# Side-chain replacements in a minibinder against the terminase small subunit

The target was the terminase small subunit of *Clostridium perfringens*, in a sequence that may represent a single domain of the protein. Its binding site was largely helical, with hydrophobic side chains lying among charged and polar ones and a short loop at one edge.

Target sequence: MEQYEHLQREKNIKKEFNRLKKIYKQFTPDKLPAIEELIRNAAFMKVMLEEFRETLIKHGTTELFKQGKQEITIERLESKQYLPYIQRYTVVMKELIGLLPPSEAKKQEDELTKFVNRKKERKKQ

The binder was a 66-residue minibinder that met this site mainly through its first and third helices.

Starting design: SQRELREALMRAFDLLVEDPRQSPERRREILRDAIRVYREVTAIPDLSMEVRIAASFLGDMIEFFQ

Predicted starting complex, target first:
């Protein structure tokens, strides 16, 4: 079952990586080779945070630790790592957002201009 | 403007990851404001792809902090 969980995690990371890569390929293809590692890191962190959140929802922030006959309650690793992962993920995502071109209406204006010009041509008919 | 919407989203983003030494009351206020910004921006039709992506990331962060 550990092998199955690793395969699912790898699949989820690949899915998120491809989603982000598609966005940046469409809007900033010239930057894509330079930022691919950043995208890979973002995908990894997002999937790990989703898994941490699922674990914390299902099991809470603590777990039993058994050492011989002793059982004590400790904070689970997912709880300890949650905020540090969020902080790192946010840094990466802010960088990725900053690399997107400003919302330029240039392509929209160009298409609208062409559309308006076609309406003027119809007028002659 | 789309630039102003992006800036509002980024400000909410920055506040969510602000120093954890803040009081629990302050953190709740920041989260509530982030949710408000998220809802207001996503209710606007015809958002640019940049703003839609930034809004999506803010939504993810809100979920992680709840």
């Amino acid at each position: 079952m550990e092998q199955y969980e690793h395969l699912q995690r790898e699949k989820n990371i690949k899915k998120e990586f491809n989603r982000l890569k598609k966005i940046y390929k469409q809007f900033t293809p010239d930057k894509l080779p330079a930022i691919e590692e950043l995208i890979r890191n973002a995908a990894f962190m997002k999937v790990m945070l989703e898994e941490f959140r699922e674990t914390l929802i299902k099991h809470g922030t603590t777990e039993l630790f058994k050492q011989g006959k002793q059982e004590i309650t400790i904070e689970r690793l997912e709880s300890k790592q949650y905020l540090p992962y969020i902080q790192r993920y946010t840094v990466v995502m802010k960088e990725l957002i900053g690399l997107l071109p400003p919302s330029e209406a240039k392509k929209q204006e160009d298409e609208l201009t062409k559309f308006v010009n076609r309406k003027k041509e119809r007028k002659k008919q | 403007s789309q630039r102003e919407l992006r800036e509002a989203l980024m400000r909410a983003f920055d506040l969510l990851v602000e120093d954890p030494r803040q009081s629990p009351e302050r953190r709740r206020e920041i989260l509530r404001d982030a949710i408000r910004v998220y809802r207001e921006v996503t209710a606007i039709p015809d958002l640019s792809m940049e703003v839609r992506i930034a809004a999506s990331f803010l939504g993810d962060m809100i979920e992680f902090f709840q």

Binding was never measured; every structure and outcome described here was predicted by computation. Each mutant carried a single replacement in the binder and was compared with the best design so far.

## The polar contacts with target I97, K46 and S103

Relative to the starting design, R6H made the predicted interaction with the target weaker. Binder R6, in helix 1, had formed a hydrogen bond to the backbone of target I97. Histidine is shorter and less flexible than arginine and may have been unable to reach that backbone. The mutant could not be placed reliably on the target, so this explanation rested on the original contact alone.

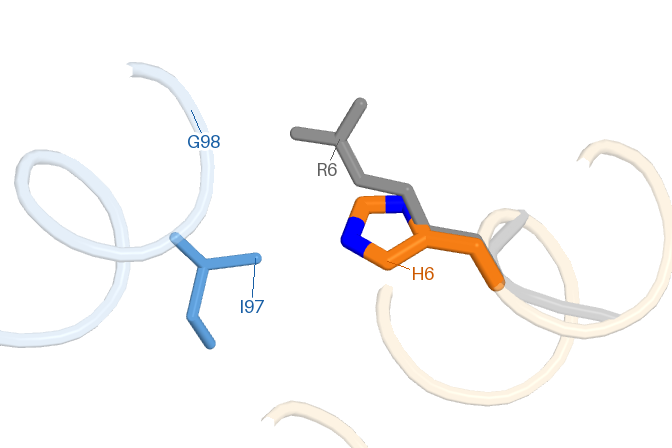
R6H laid onto the starting pose, with the old side chain in gray, the new one in orange, and target I97 and G98 in blue. Here and below, any dashes link polar atoms that lie close in one sampled model; a bond that most other predictions lack is treated as absent in the text.

Under D60L, in helix 3, the computed affinity went down. Binder D60 had made a salt bridge with target K46, and the mutant had no dependable binding pose. Leucine is branched like aspartate but uncharged, so the replacement probably left the lysine without a partner.

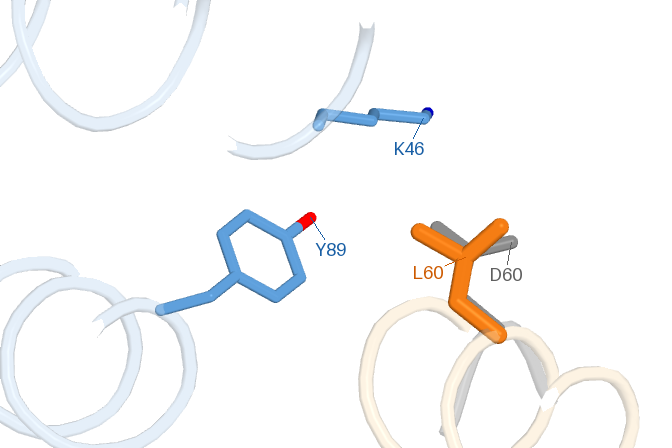
D60L superimposed on the starting pose, beside target K46 and Y89.

With S48N, the starting design was expected to remain the better binder. Binder S48, in the loop before helix 3, had rested against target S103 and hydrogen-bonded to it. Asparagine can also form hydrogen bonds, but its larger amide may not have suited a spacing that fitted a small hydroxyl. How the mutant sat on the target was uncertain.

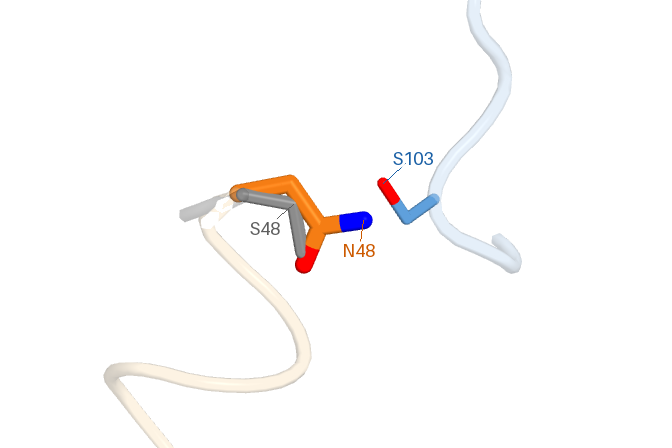
S48N overlaid on the starting pose, next to target S103.

The prediction for R6T was reduced binding, and no well-defined complex emerged. Threonine has a hydrogen-bond donor, but holds it close to the binder's own main chain. Polarity alone therefore seemed insufficient to replace the long reach of arginine toward the backbone of target I97.

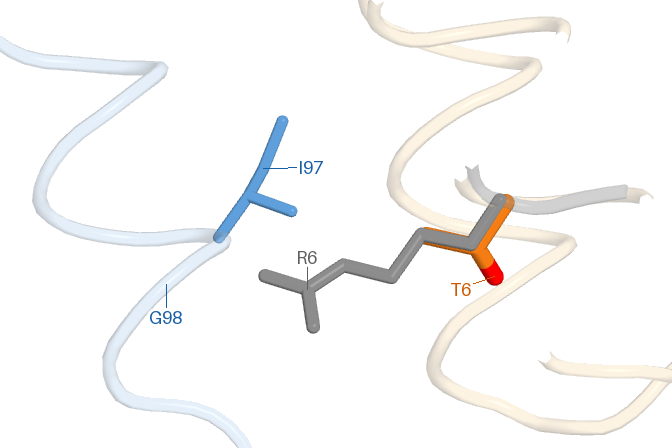
R6T placed in the starting pose, with target I97 and G98.

Compared with the starting design, R6I weakened the modelled interaction. Isoleucine offers hydrophobic surface, but its side chain cannot donate the hydrogen bond that R6 had made to target I97, a likely reason why this mutant also lacked a trustworthy pose. The starting design remained the best design so far.

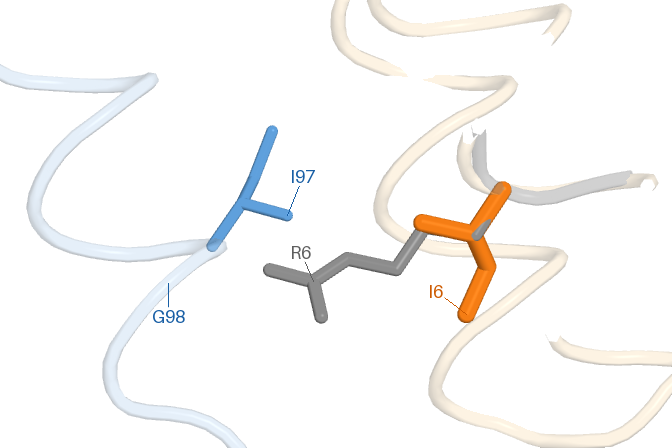
R6I laid onto the starting pose, near target I97 and G98.

## Along the target helix from Y82 to I97

Under V17E, the predicted affinity went up greatly. Binder V17, in helix 1, had lain against target T90. Glutamate kept that contact, extended to V91 and formed a salt bridge with target K94, the lysine that binder D14 had paired with in the starting design. Its methylene groups could lie along the target helix while its carboxylate met a positive charge, a combination that plausibly explained the gain.

The binder also shifted on the target. Binder R6 now touched target L100 and hydrogen-bonded to its backbone, binder F13 exchanged target T90 for M93, and binder E63 lost its packing against target R53. Some of the benefit may have come from this rearrangement. V17E was carried forward into all subsequent mutants.

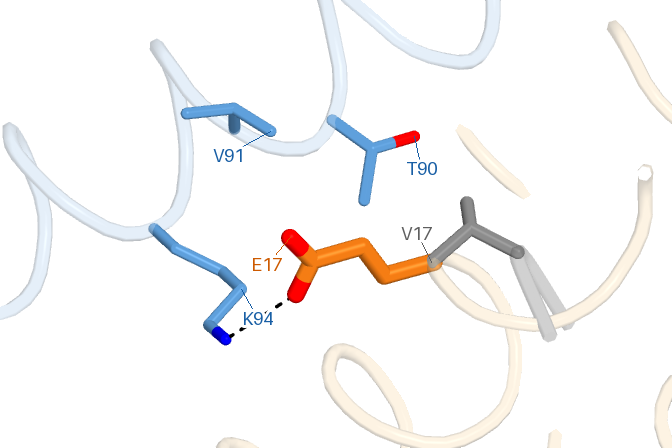
V17E with target T90, V91 and K94.

With F13I, the best design so far was predicted to be by far the better binder. The ring of binder F13, in helix 1, had covered target M93, K94 and I97, whereas the mutant found no convincing position. The smaller, β-branched isoleucine probably could not span the same patch, even though it is hydrophobic.

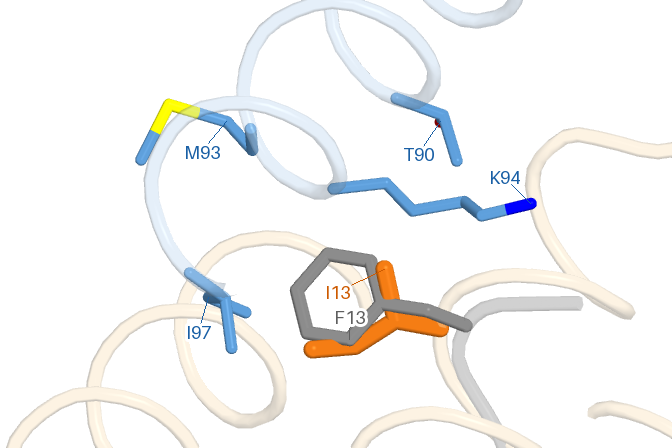
F13I overlaid on the earlier pose, among target T90, M93, K94 and I97.

The prediction for F64L was essentially unchanged binding. Near the end of helix 3, binder F64 had contacted target K46, L49, E50, I86 and Y89. Leucine retained L49, E50 and Y89, along with the hydrogen bond from the binder's backbone to target Y82, but gave up K46 and I86. Elsewhere, binder F57 gained target I23 and binder F13 lost target M93. Leucine apparently filled enough of this pocket, but it offered no advantage and F64 was kept.

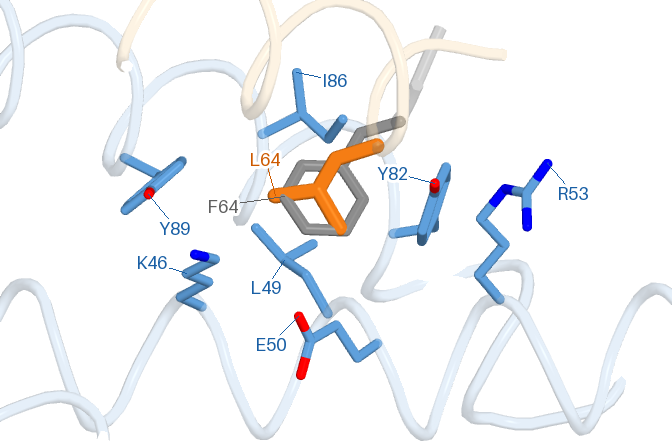
F64L surrounded by target K46, L49, E50, R53, Y82, I86 and Y89.

Relative to the best design so far, R21P made the computed interaction much weaker. Binder R21 lay in the loop after helix 1 and had no persistent contact with the target, so lost contacts did not explain the result or the mutant's uncertain placement. Proline restricts the backbone and may have distorted the turn between helices.

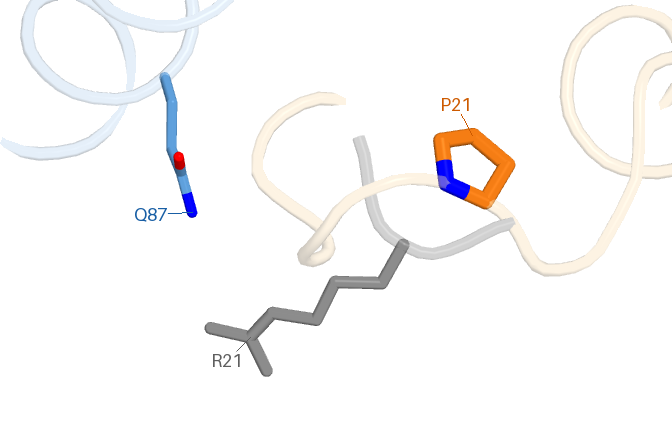
R21P superimposed on the earlier pose, with target Q87.

## The binder's amino-terminal end and the salt bridge to target K46

Under R6Y, the expected affinity fell steeply, and the mutant's pose could not be established. In the design carrying V17E, binder R6 had hydrogen-bonded to the backbone of both target I97 and L100 while resting against L100. The rigid ring and lone hydroxyl of tyrosine probably could not imitate a guanidinium group on a flexible stem.

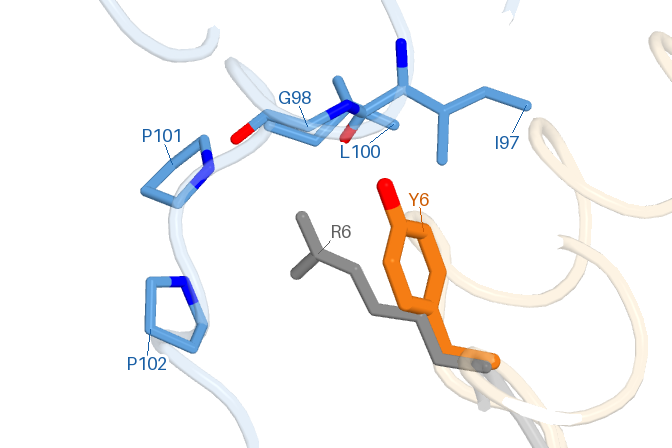
R6Y laid onto the earlier pose, beside target I97, G98, L100, P101 and P102.

With Q2N, the best design so far was roughly matched in predicted binding. Binder Q2, at the beginning of helix 1, had touched target E104, and the shorter asparagine touched the neighbouring S103 instead. One peripheral contact seemed to serve about as well as the other, and Q2 was retained.

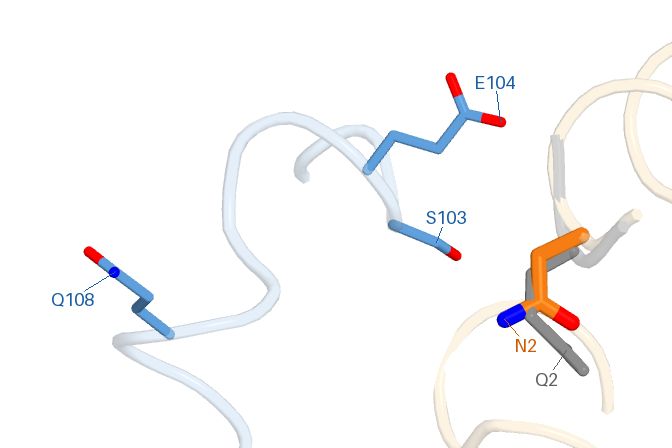
Q2N with target S103, E104 and Q108.

The prediction for M10F was reduced binding. Binder M10, in helix 1, had fitted against target K94 and I97. Phenylalanine kept both and added G98, but binder R6, a helical turn away, lost its packing against target L100. The stiff ring may have disturbed a fit that flexible methionine allowed. An added contact thus had to be weighed against its effect on neighbouring residues, and M10 stayed.

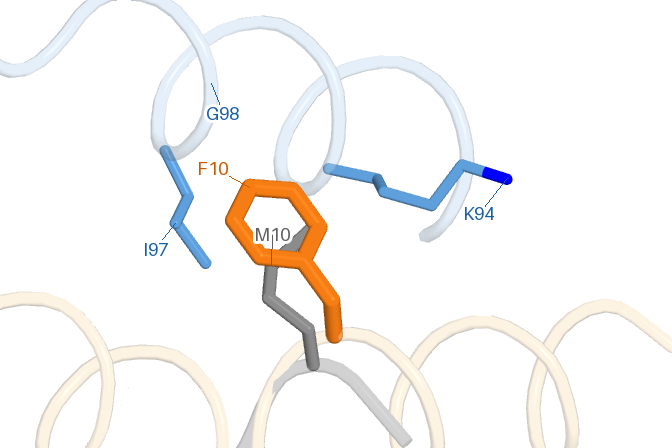
M10F against target K94, I97 and G98.

Introduced into the design carrying V17E, D60L made the modelled interaction far weaker. Binder D60 had both leaned on target K46 and formed a salt bridge with it, and the mutant gave no reliable complex. The new charge pair on helix 1 evidently did not make this one on helix 3 dispensable.

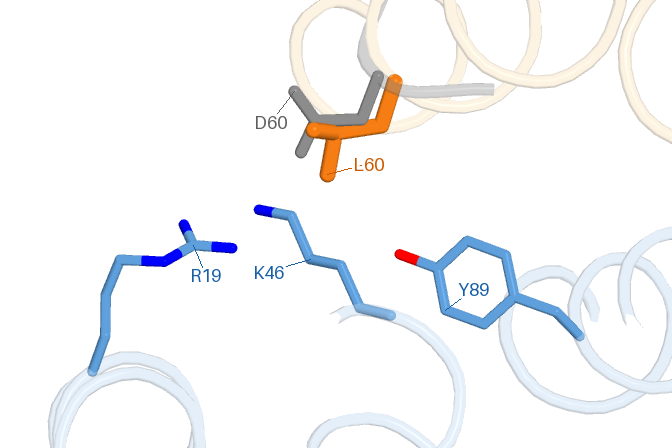
D60L overlaid on the earlier pose, with target R19, K46 and Y89.

Under R6L, the computed affinity dropped sharply, leaving the binder's position in doubt. Leucine might in principle have preserved a hydrophobic contact with target L100, but its side chain could not bond to the backbone of I97 or L100. Together with histidine, threonine, isoleucine and tyrosine, it suggested that position 6 needed flexible reach and hydrogen-bond donors in the same side chain.

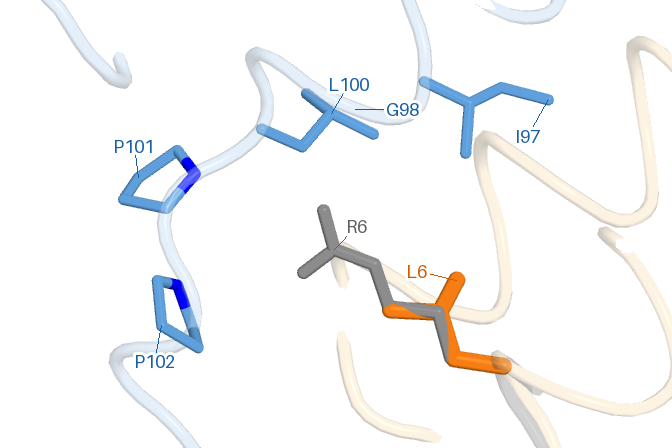
R6L placed in the earlier pose, near target I97, G98, L100, P101 and P102.

With Q2Y, the best design so far was expected to remain much the better binder. Glutamine had merely rested against target E104, and losing so modest a contact hardly explained why the mutant had no clear pose. Since asparagine had been tolerated here, the bulk of the aromatic ring was a possible cause.

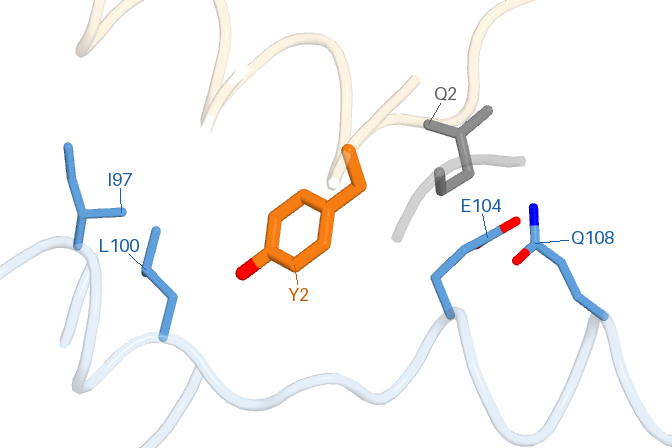
Q2Y superimposed on the earlier pose, with target I97, L100, E104 and Q108.

The prediction for S1Y was greatly reduced binding, without a settled arrangement of the two proteins. The binder's first residue had only grazed target Q108, so the contacts offered little explanation. A large ring might have crowded the target or altered the start of helix 1, but this was conjecture. The best design so far still carried V17E alone.

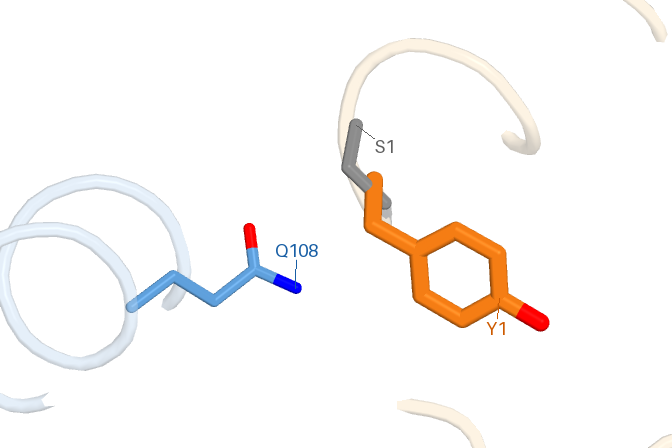
S1Y laid onto the earlier pose, next to target Q108.

## The carboxy-terminal end of helix 3

Relative to the best design so far, M61I made the predicted interaction much stronger. Binder M61 had sat against target Y89 and T90, and isoleucine touched the same residues. The differences appeared elsewhere: the backbone of binder E17 gained a hydrogen bond to target Q87, binder E63 formed a salt bridge with target R53, as it had in the starting design, and binder F65 reached target L83. The more compact, less flexible isoleucine may have seated helix 3 in a way that favored these surrounding contacts. M61I was carried forward alongside V17E.

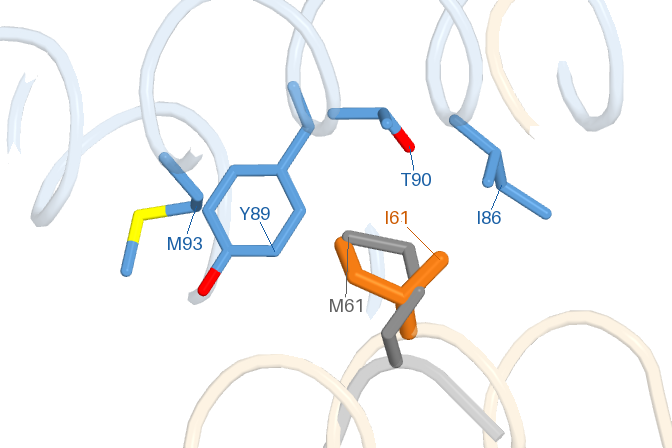
M61I with target I86, Y89, T90 and M93.

Under D60L, now in the design carrying V17E+M61I, the expected affinity went down by a wide margin. The salt bridge from binder D60 to target K46 was again removed, and again no credible pose resulted. A loss in three different backgrounds supported the inference that this charge pair mattered in its own right.

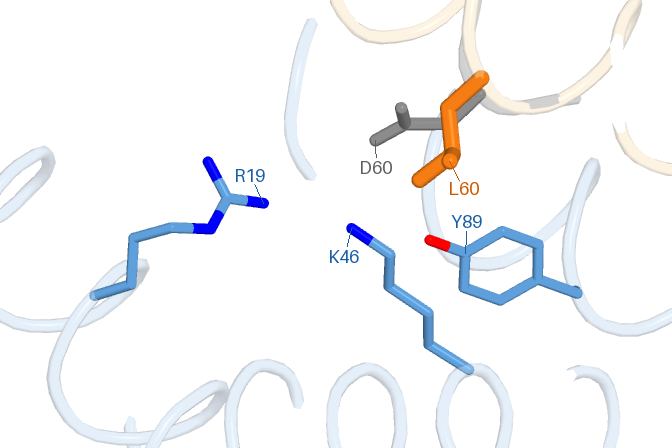
D60L placed in the earlier pose, beside target R19, K46 and Y89.

With F64H, the best design so far was computed to be the far better binder. Binder F64 had nestled among target K46, L49, E50, Y82, I86 and Y89, with its backbone hydrogen-bonded to Y82, whereas the mutant could not be positioned with any certainty. Histidine keeps a flat ring but is much more polar. Because leucine had been tolerated here, although before M61I, the pocket seemed to depend more on hydrophobicity than on ring shape.

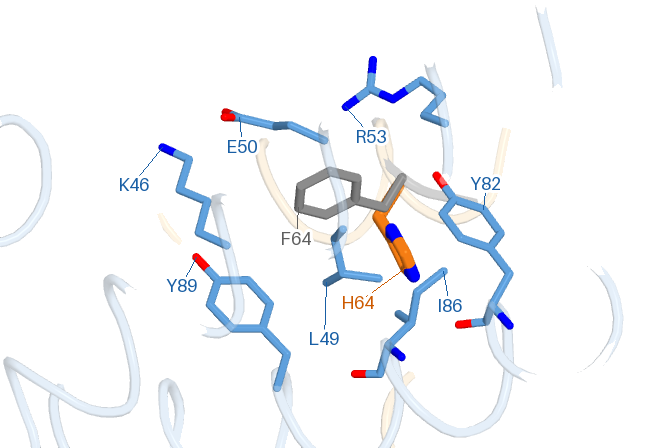
F64H overlaid on the earlier pose, among target K46, L49, E50, R53, Y82, I86 and Y89.

## The interface as a whole

The best design overall was V17E+M61I. It was predicted to bind far better than the starting design, and its interface was modelled with confidence.

Final design: SQRELREALMRAFDLLEEDPRQSPERRREILRDAIRVYREVTAIPDLSMEVRIAASFLGDIIEFFQ

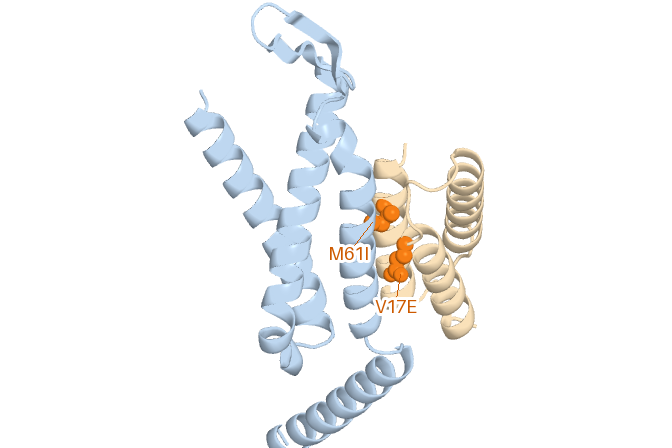
The final complex, with the target in pale blue, the binder in pale orange and the side chains from V17E+M61I as orange spheres.

The predictions favored a hydrophobic centre held in place by specific polar contacts. On binder helix 1, this meant a flexible methionine at position 10 and a broad phenylalanine at 13, both lying over target K94 and I97. On helix 3, it meant isoleucine rather than methionine at 61, against target Y89 and T90, and a hydrophobic residue at 64, where leucine had done about as well as phenylalanine. Binder M49, I53, A54, F57 and F65 extended this surface, and binder P20 and R27 met target L83, although none of these was varied.

Around that centre, the predictions favored arginine at binder position 6 for the backbone of target I97 and L100, glutamate at 17 joining D14 at target K94, aspartate at 60 opposite target K46, and a small serine at 48 beside target S103. The changes they disfavored were replacing the arginine at 6, exchanging the charge at 60 for leucine, shrinking the side chain at 13, putting a polar ring at 64, adding aromatic bulk at 1, 2 or 10, and placing proline in the loop at 21.